Researcher: The target is a bacterial dual specificity protein phosphatase, or possibly one domain of it: MPERFSWIITGKLAGMERPGLVSVLEEDLKFLKDTGIDIIVNLEEHLRNWDGFEVKHIPINDFKAPKLADIGEFVKFIDSKIQEGKRIVVHCYAGMGRTNIMLASYLVYLGMEPDKALDIVKEKRPDQSINEEQEEALREYSYIANDRKKI

The starting nanobody is: EVQLVESGGGLVQPGGSLRLSCAASGFTGYDIYWSWVRQAPGKGLEWIGRIHYNGDTSYNPSLKSLVTISRDNSKNTLYLQMNSLRAEDTATYYCARNTYTVDGGDVTIEDYWGQGTTVTVSS

Here is the predicted structure of the unmutated complex.
Amino acid sequence: MPERFSWIITGKLAGMERPGLVSVLEEDLKFLKDTGIDIIVNLEEHLRNWDGFEVKHIPINDFKAPKLADIGEFVKFIDSKIQEGKRIVVHCYAGMGRTNIMLASYLVYLGMEPDKALDIVKEKRPDQSINEEQEEALREYSYIANDRKKI
Amino acid sequence: EVQLVESGGGLVQPGGSLRLSCAASGFTGYDIYWSWVRQAPGKGLEWIGRIHYNGDTSYNPSLKSLVTISRDNSKNTLYLQMNSLRAEDTATYYCARNTYTVDGGDVTIEDYWGQGTTVTVSS
Repeated sequence: MPERFSWIITGKLAGMERPGLVSVLEEDLKFLKDTGIDIIVNLEEHLRNWDGFEVKHIPINDFKAPKLADIGEFVKFIDSKIQEGKRIVVHCYAGMGRTNIMLASYLVYLGMEPDKALDIVKEKRPDQSINEEQEEALREYSYIANDRKKI
Repeated sequence: EVQLVESGGGLVQPGGSLRLSCAASGFTGYDIYWSWVRQAPGKGLEWIGRIHYNGDTSYNPSLKSLVTISRDNSKNTLYLQMNSLRAEDTATYYCARNTYTVDGGDVTIEDYWGQGTTVTVSS
């Protein structure tokens, strides 16, 4: 199985490291199939495809904050696919930085404050490398995305 | 006990207007979307529109000129305003609510549906 595979929303949205990084790729892909994963979201700069999975590519520079447009694209894609009943896993290289900030972005989209979203991701995924620039991007997204909920 | 109860259906003439209500009670989760869906006799479900907890609305493009969705948080009630009604708008109208809960760090998303209210558009 891929290292750091864990559900943020059980049966709907998970995070992991890149398949085949530590363990045998074929075993990792079999695990994902047996788990019922339909879609892999790849956050690395290079596109990777695996037979039997839909792959969504949203490239984010390693150790950099995601752009607001990338967050927007990500959360709309995740929301649409969850409504279709799809099961989604998100990966970057190690599944500790880019993956975790983007997963937190979806929790903010659901309505959570950024600090709560980060706390949930940290509890479910204790190996963390989220930096201050990534946290700031999440807070900026929350401010912009949630401006109208106060009406 | 979680409930969604639609009301305001009935018989209306073509060209008329009608407002449906959906009262919610017993929810302990946080709402994500609150939606209207309809089913015409012998047809499948047709999504009408939804309101996000942040106030943003989205509509089925084919129905956008006909309908307006709003909510009143003090009454915990969702509304569907329908104008210029046609015979093809005859259907059972359902409200549905998509929520999340957080329990011990576990996030769960759940869908709830009302029983529906029937609208008949006939001269």

How does it sit?

Modeller: All structures and binding effects here are computed, and none has been checked by experiment. Numbering runs sequentially along each chain, without an antibody scheme.

The binder's I32 in CDR1 and Y100, V102, V107 and I109 in CDR3 cover a hydrophobic target patch formed by I9, L107, L110, M112 and I120. Binder Y33 hydrogen-bonds to target D79 and Y109, while H52 and N54 in CDR2 bond to the target's backbone. Salt bridges join binder R50, D56 and D106 to target D79, R148 and K124, respectively.

Researcher: What does N98->Q in CDR3 do?

Modeller: Predicted affinity increases, so this candidate becomes the parent, the design that further substitutions are made on and compared with. N98 has no stable partner, whereas glutamine, one methylene longer, hydrogen-bonds to target Q83. That apparently outweighs losing binder H52's bond to the target Y109 backbone.

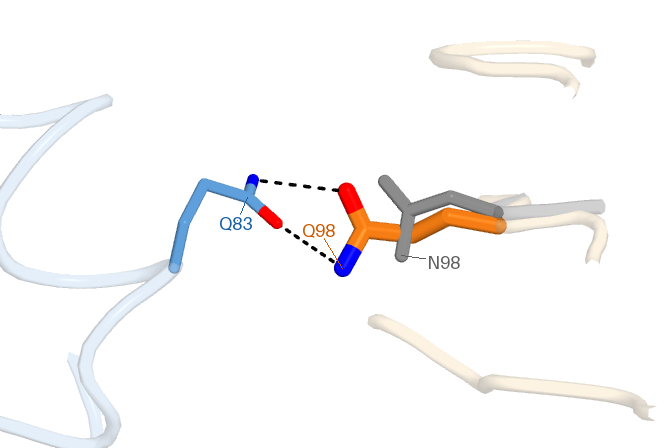
N98->Q beside Q83, with the old side chain gray, the new one orange and target residues blue. Each close-up shows one of several predicted models, with close polar atoms joined by dashes; the text goes by what most predictions agree on, which may be fewer bonds.

Researcher: And D106->T, also in CDR3?

Modeller: Predicted binding is essentially unchanged, and the parent stays. A hydrogen bond replaces the salt bridge to target K124, and some packing elsewhere is lost. A neutral polar partner seems sufficient for this lysine.

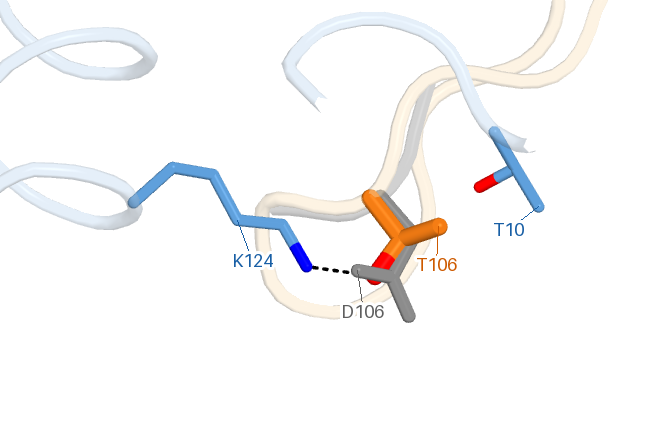
D106->T with target T10 and K124.

Researcher: How does Q98->L fare?

Modeller: It comes out behind in the prediction. Leucine cannot hydrogen-bond to target Q83 and finds no lasting contact. Binder H52 regains its backbone bond, but that does not appear to compensate.

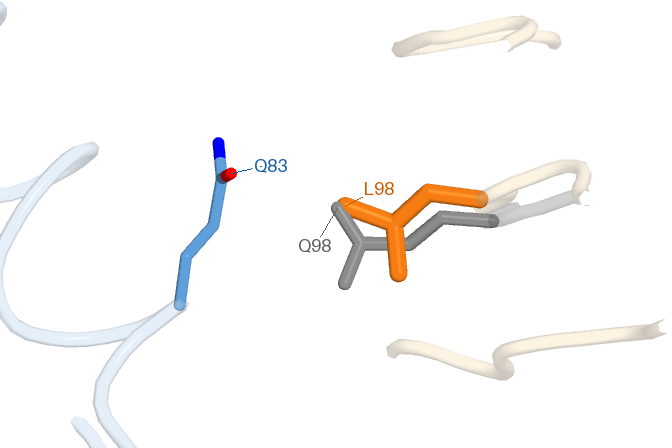
Q98->L with target Q83.

Researcher: What about Y100->E in CDR3?

Modeller: It is predicted to impair binding severely. Tyrosine lies against target L110 and M112, a greasy surface where burying a charge would probably be costly. The candidate cannot be placed reliably on the target, so its contacts are unknown.

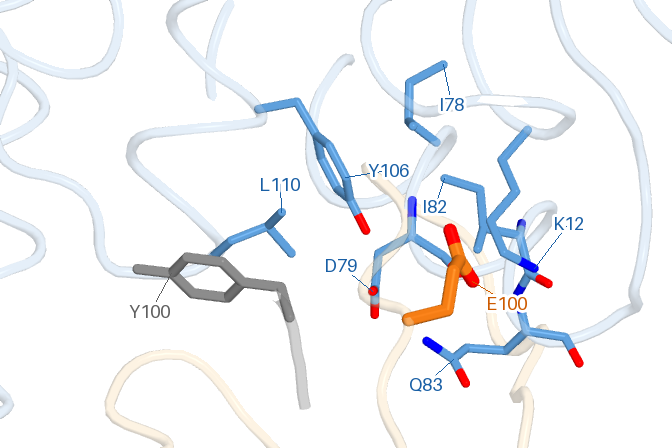
Y100->E laid onto the parent's pose, with target residues including K12, D79, Q83 and L110.

Researcher: And Y33->S in CDR1?

Modeller: Predicted binding is reduced. The tyrosine hydrogen-bonds to target D79 and Y109 and rests against D79 and Q83. Serine holds none of these contacts, presumably because its hydroxyl sits on too short a side chain.

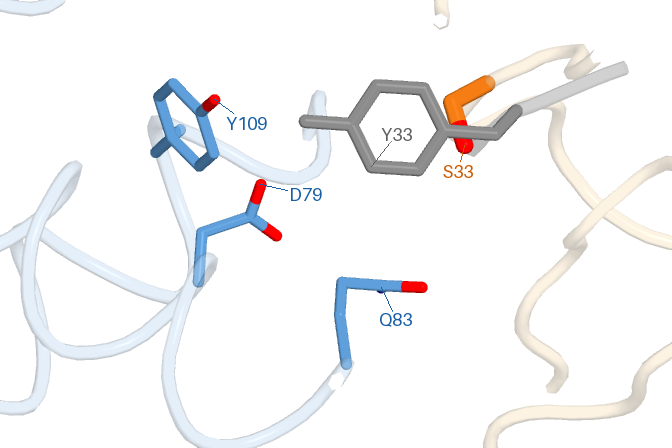
Y33->S with target D79, Q83 and Y109.

Researcher: What happens with Y100->N?

Modeller: Predicted affinity decreases sharply. Asparagine bonds to the backbone of target L110 but gives up the ring's packing against L110 and M112. Although binder V102 gains contacts, binder Y33 loses its bond to target Y109, and binder R50 its salt bridge. A small polar group seems a poor exchange for hydrophobic coverage.

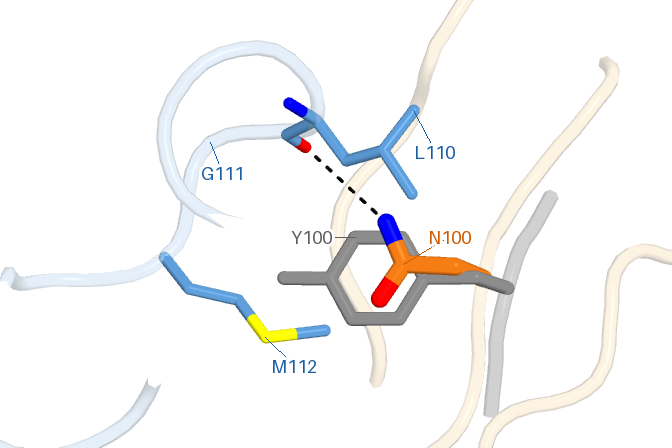
Y100->N with target L110, G111 and M112.

Researcher: How about D56->N in CDR2?

Modeller: The candidate is about level in the prediction, so D56 stays. The neutral amide gives up the salt bridge and packing with target R148 and leans on target I151. Hydrogen bonds from binder Y53 and N54 to target N146 and A145 may offset the loss.

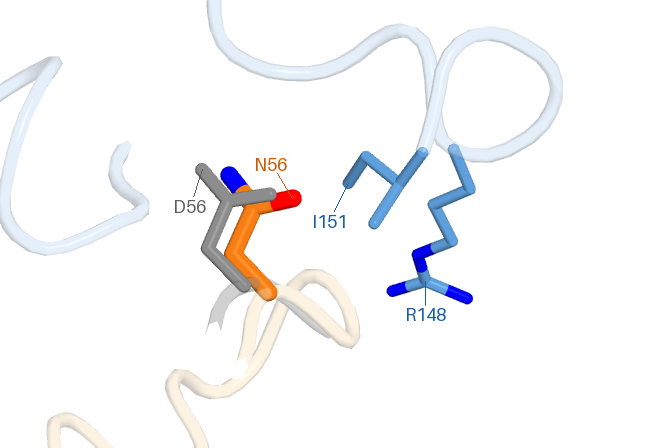
D56->N with target R148 and I151.

Researcher: What does D31->V in CDR1 do?

Modeller: It is computed to be favorable and joins Q98 in the parent. Both residues only graze target L110, so direct contacts do not explain the gain. Elsewhere, binder H52 recovers its bond to the target Y109 backbone, while binder Y53 loses its packing against L110.

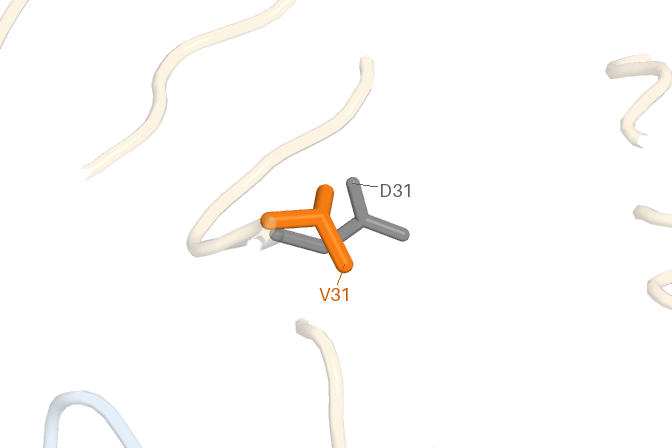
D31->V, with no target residue close enough to draw.

Researcher: And Y100->L?

Modeller: This candidate comes out behind the parent in the prediction. Leucine keeps contact with target L110 and trades M112 for I9. Binder Y30 picks up target G111 and M112, but binder Y33 and H52 lose their bonds to target Y109. Aliphatic bulk seems to replace the ring only partly.

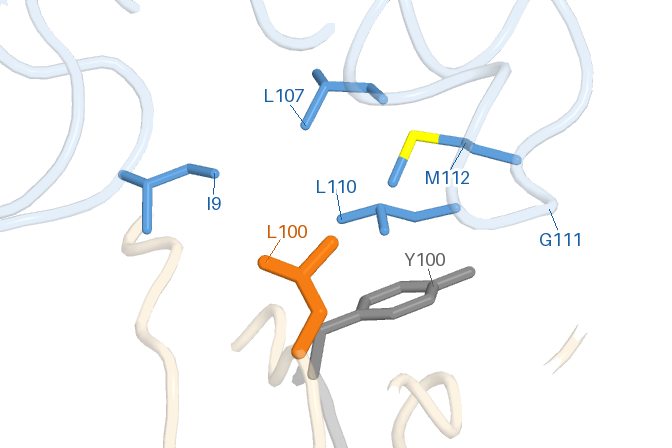
Y100->L with target I9, L107, L110, G111 and M112.

Researcher: What about Y53->H in CDR2?

Modeller: Predicted binding is improved, and H53 is carried forward. In the parent, tyrosine simply rests on target G111. Histidine nestles against L110 and G111 and hydrogen-bonds to the target backbone at Y109, L110 and G111. Its compact ring, able to donate and accept hydrogen bonds, plausibly suits this exposed main chain. Binder D56 also gains a salt bridge to target K149, while binder V107 loses a backbone bond to target T10.

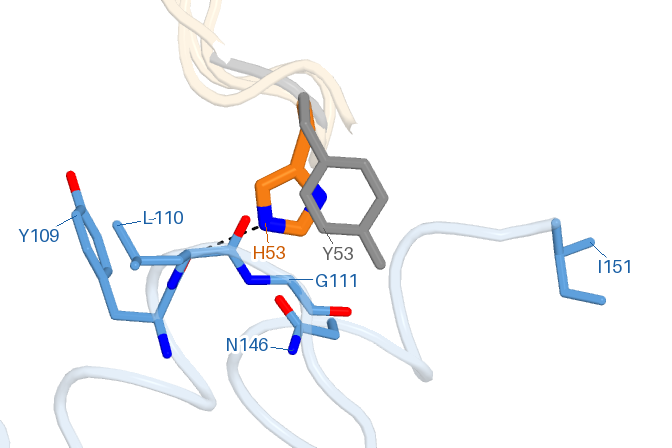
Y53->H with target Y109, L110, G111, N146 and I151.

Researcher: And next door, H52->W?

Modeller: That substitution is computed to be unfavorable. Tryptophan still lies against target Y109 but lacks histidine's bond to its backbone. Binder H53's bond to target L110 and binder D56's salt bridge also go, suggesting that the larger ring unsettles the loop.

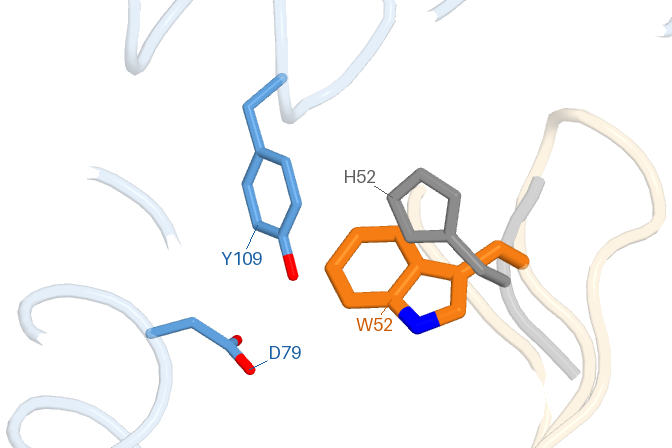
H52->W with target D79 and Y109.

Researcher: How does N54->I, in the same loop, fare?

Modeller: Predicted binding is greatly reduced. Asparagine bonds to the backbone of target A145 and sits against K149, whereas isoleucine has no polar group and only brushes that region. Binder H53 loses its bond to target G111, and binder D56 lets go of K149, so N54 may help position its neighbors.

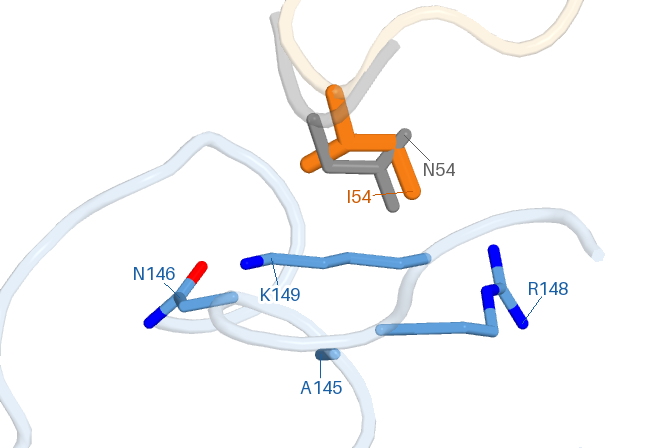
N54->I with target A145, N146, R148 and K149.

Researcher: What happens with V31->A?

Modeller: Predicted affinity holds about steady, and V31 remains. Alanine likewise just skims target L110, and no other contact changes. This suggests that the earlier gain owes more to removing aspartate than to adding valine's bulk.

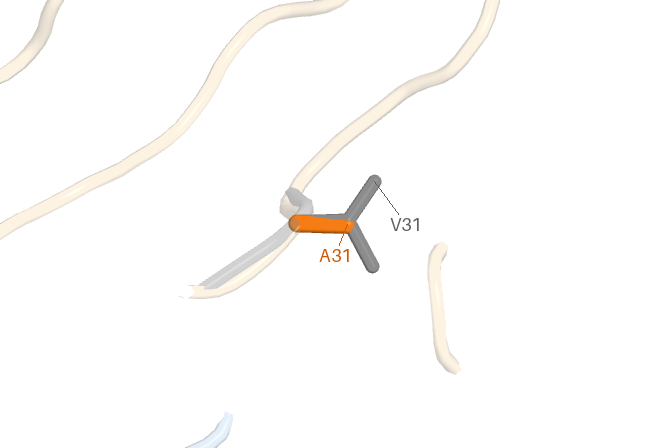
V31->A, with no target residue near enough to show.

Researcher: And Y100->V?

Modeller: It falls far behind in the prediction. Valine touches target L110 but not M112, while binder R50 loses its salt bridge and binder H53 its bond to L110. Binder Y30 again picks up target G111 and M112, without rescuing the candidate. Given leucine's milder loss, size appears to matter alongside hydrophobicity.

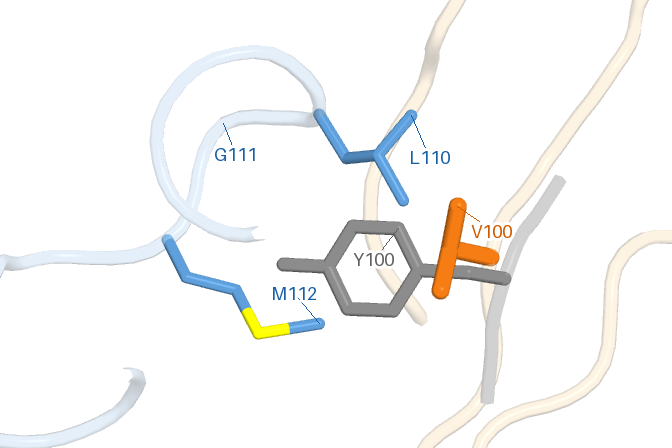
Y100->V with target L110, G111 and M112.

Researcher: What does G105->N in CDR3 do?

Modeller: It leaves predicted binding about the same, so glycine stays. Where glycine scarcely meets the target, asparagine lies against target E123 and K124 and bonds to K124 through its own backbone. Such polar contacts may only repay the cost of displacing water.

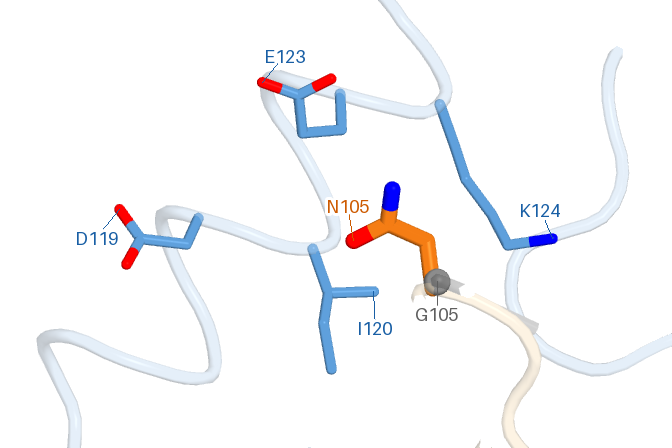
G105->N with target D119, I120, E123 and K124.

Researcher: How about Q98->T?

Modeller: Predicted affinity decreases. Threonine is polar but probably too short to reach target Q83, and that bond disappears. A new bond from binder H53 to target N146 does not make up the difference. Together with asparagine and leucine, this suggests that the position needs both length and polarity.

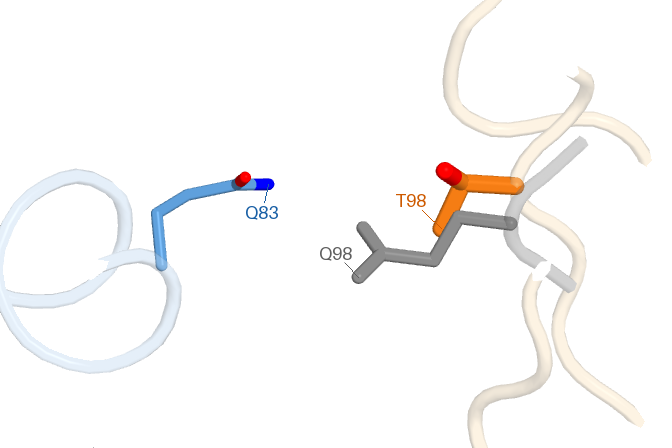
Q98->T with target Q83.

Researcher: And D56->P?

Modeller: The substitution is predicted to impair binding. Proline stays against target K149 but cannot form the salt bridge. Since neutral asparagine is tolerated in an earlier parent, charge may not be the whole reason, and proline's rigid backbone could contribute.

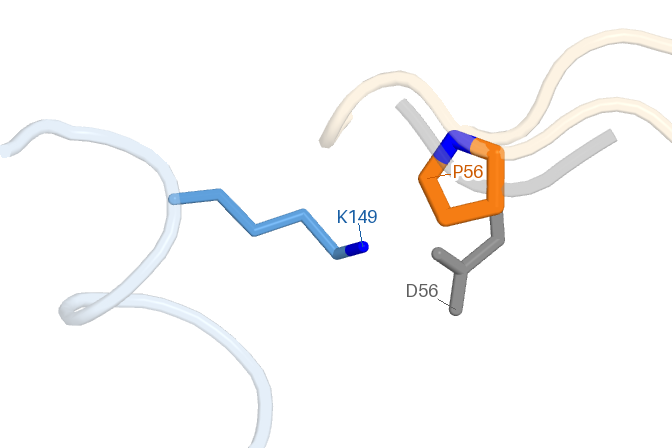
D56->P with target K149.

Researcher: What about Y33->I?

Modeller: It is computed to be strongly unfavorable. Isoleucine makes only glancing contact with target D79, Q83 and Y109, without tyrosine's hydrogen bonds. Binder Q98 also loses target Q83, and binder D56 loses target K149. As with serine, the likely deficit is a long ring bearing a hydroxyl.

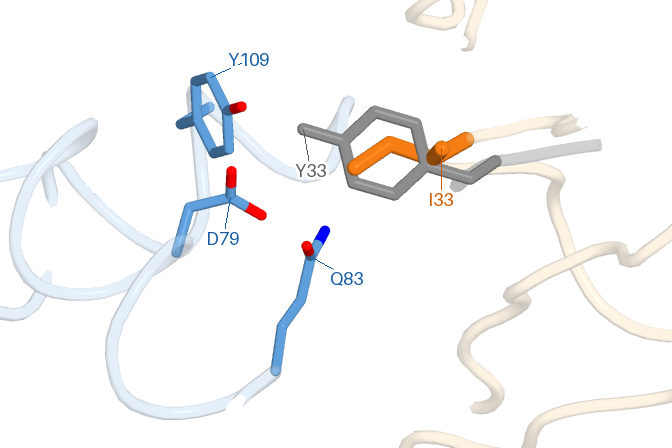
Y33->I with target D79, Q83 and Y109.

Researcher: Which design is best overall?

Modeller: The one combining D31->V, Y53->H and N98->Q. It comes out far ahead of the start in the prediction, with a confidently modelled interface: EVQLVESGGGLVQPGGSLRLSCAASGFTGYVIYWSWVRQAPGKGLEWIGRIHHNGDTSYNPSLKSLVTISRDNSKNTLYLQMNSLRAEDTATYYCARQTYTVDGGDVTIEDYWGQGTTVTVSS

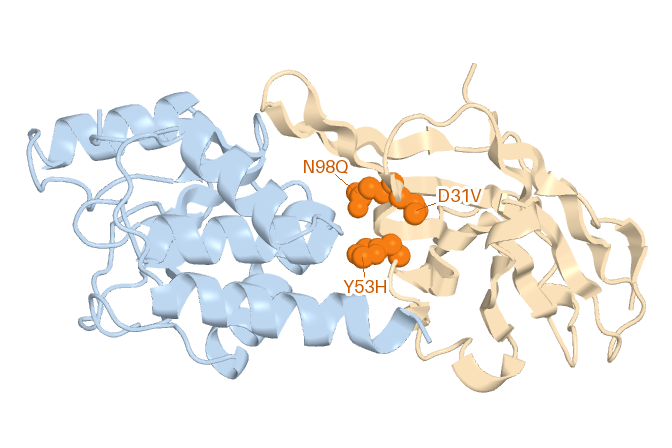
The final complex, with the target pale blue, the binder pale orange and the side chains that differ from the start as orange spheres.

Researcher: What does this target want from a binder?

Modeller: The predictions favor a large hydrophobic side chain at binder position 100, best of all tyrosine among those tried, over target L110 and M112. Around it they favor polar groups with the right reach: Y33 for target D79 and Y109, Q98 for target Q83, and compact H52, H53 and N54 for the target backbone at Y109 to G111 and at A145. Binder I32, V102, V107 and I109 supply further packing and R50 a salt bridge, though no substitution tests them.

Binder position 31 does better with valine or alanine than with aspartate, while asparagine at 56 or 105 and threonine at 106 make little difference. The predictions argue against shrinking or charging Y100, removing Y33's ring, shortening Q98, enlarging H52, putting proline at 56, or replacing the amides at 54 and 98 with hydrophobic side chains.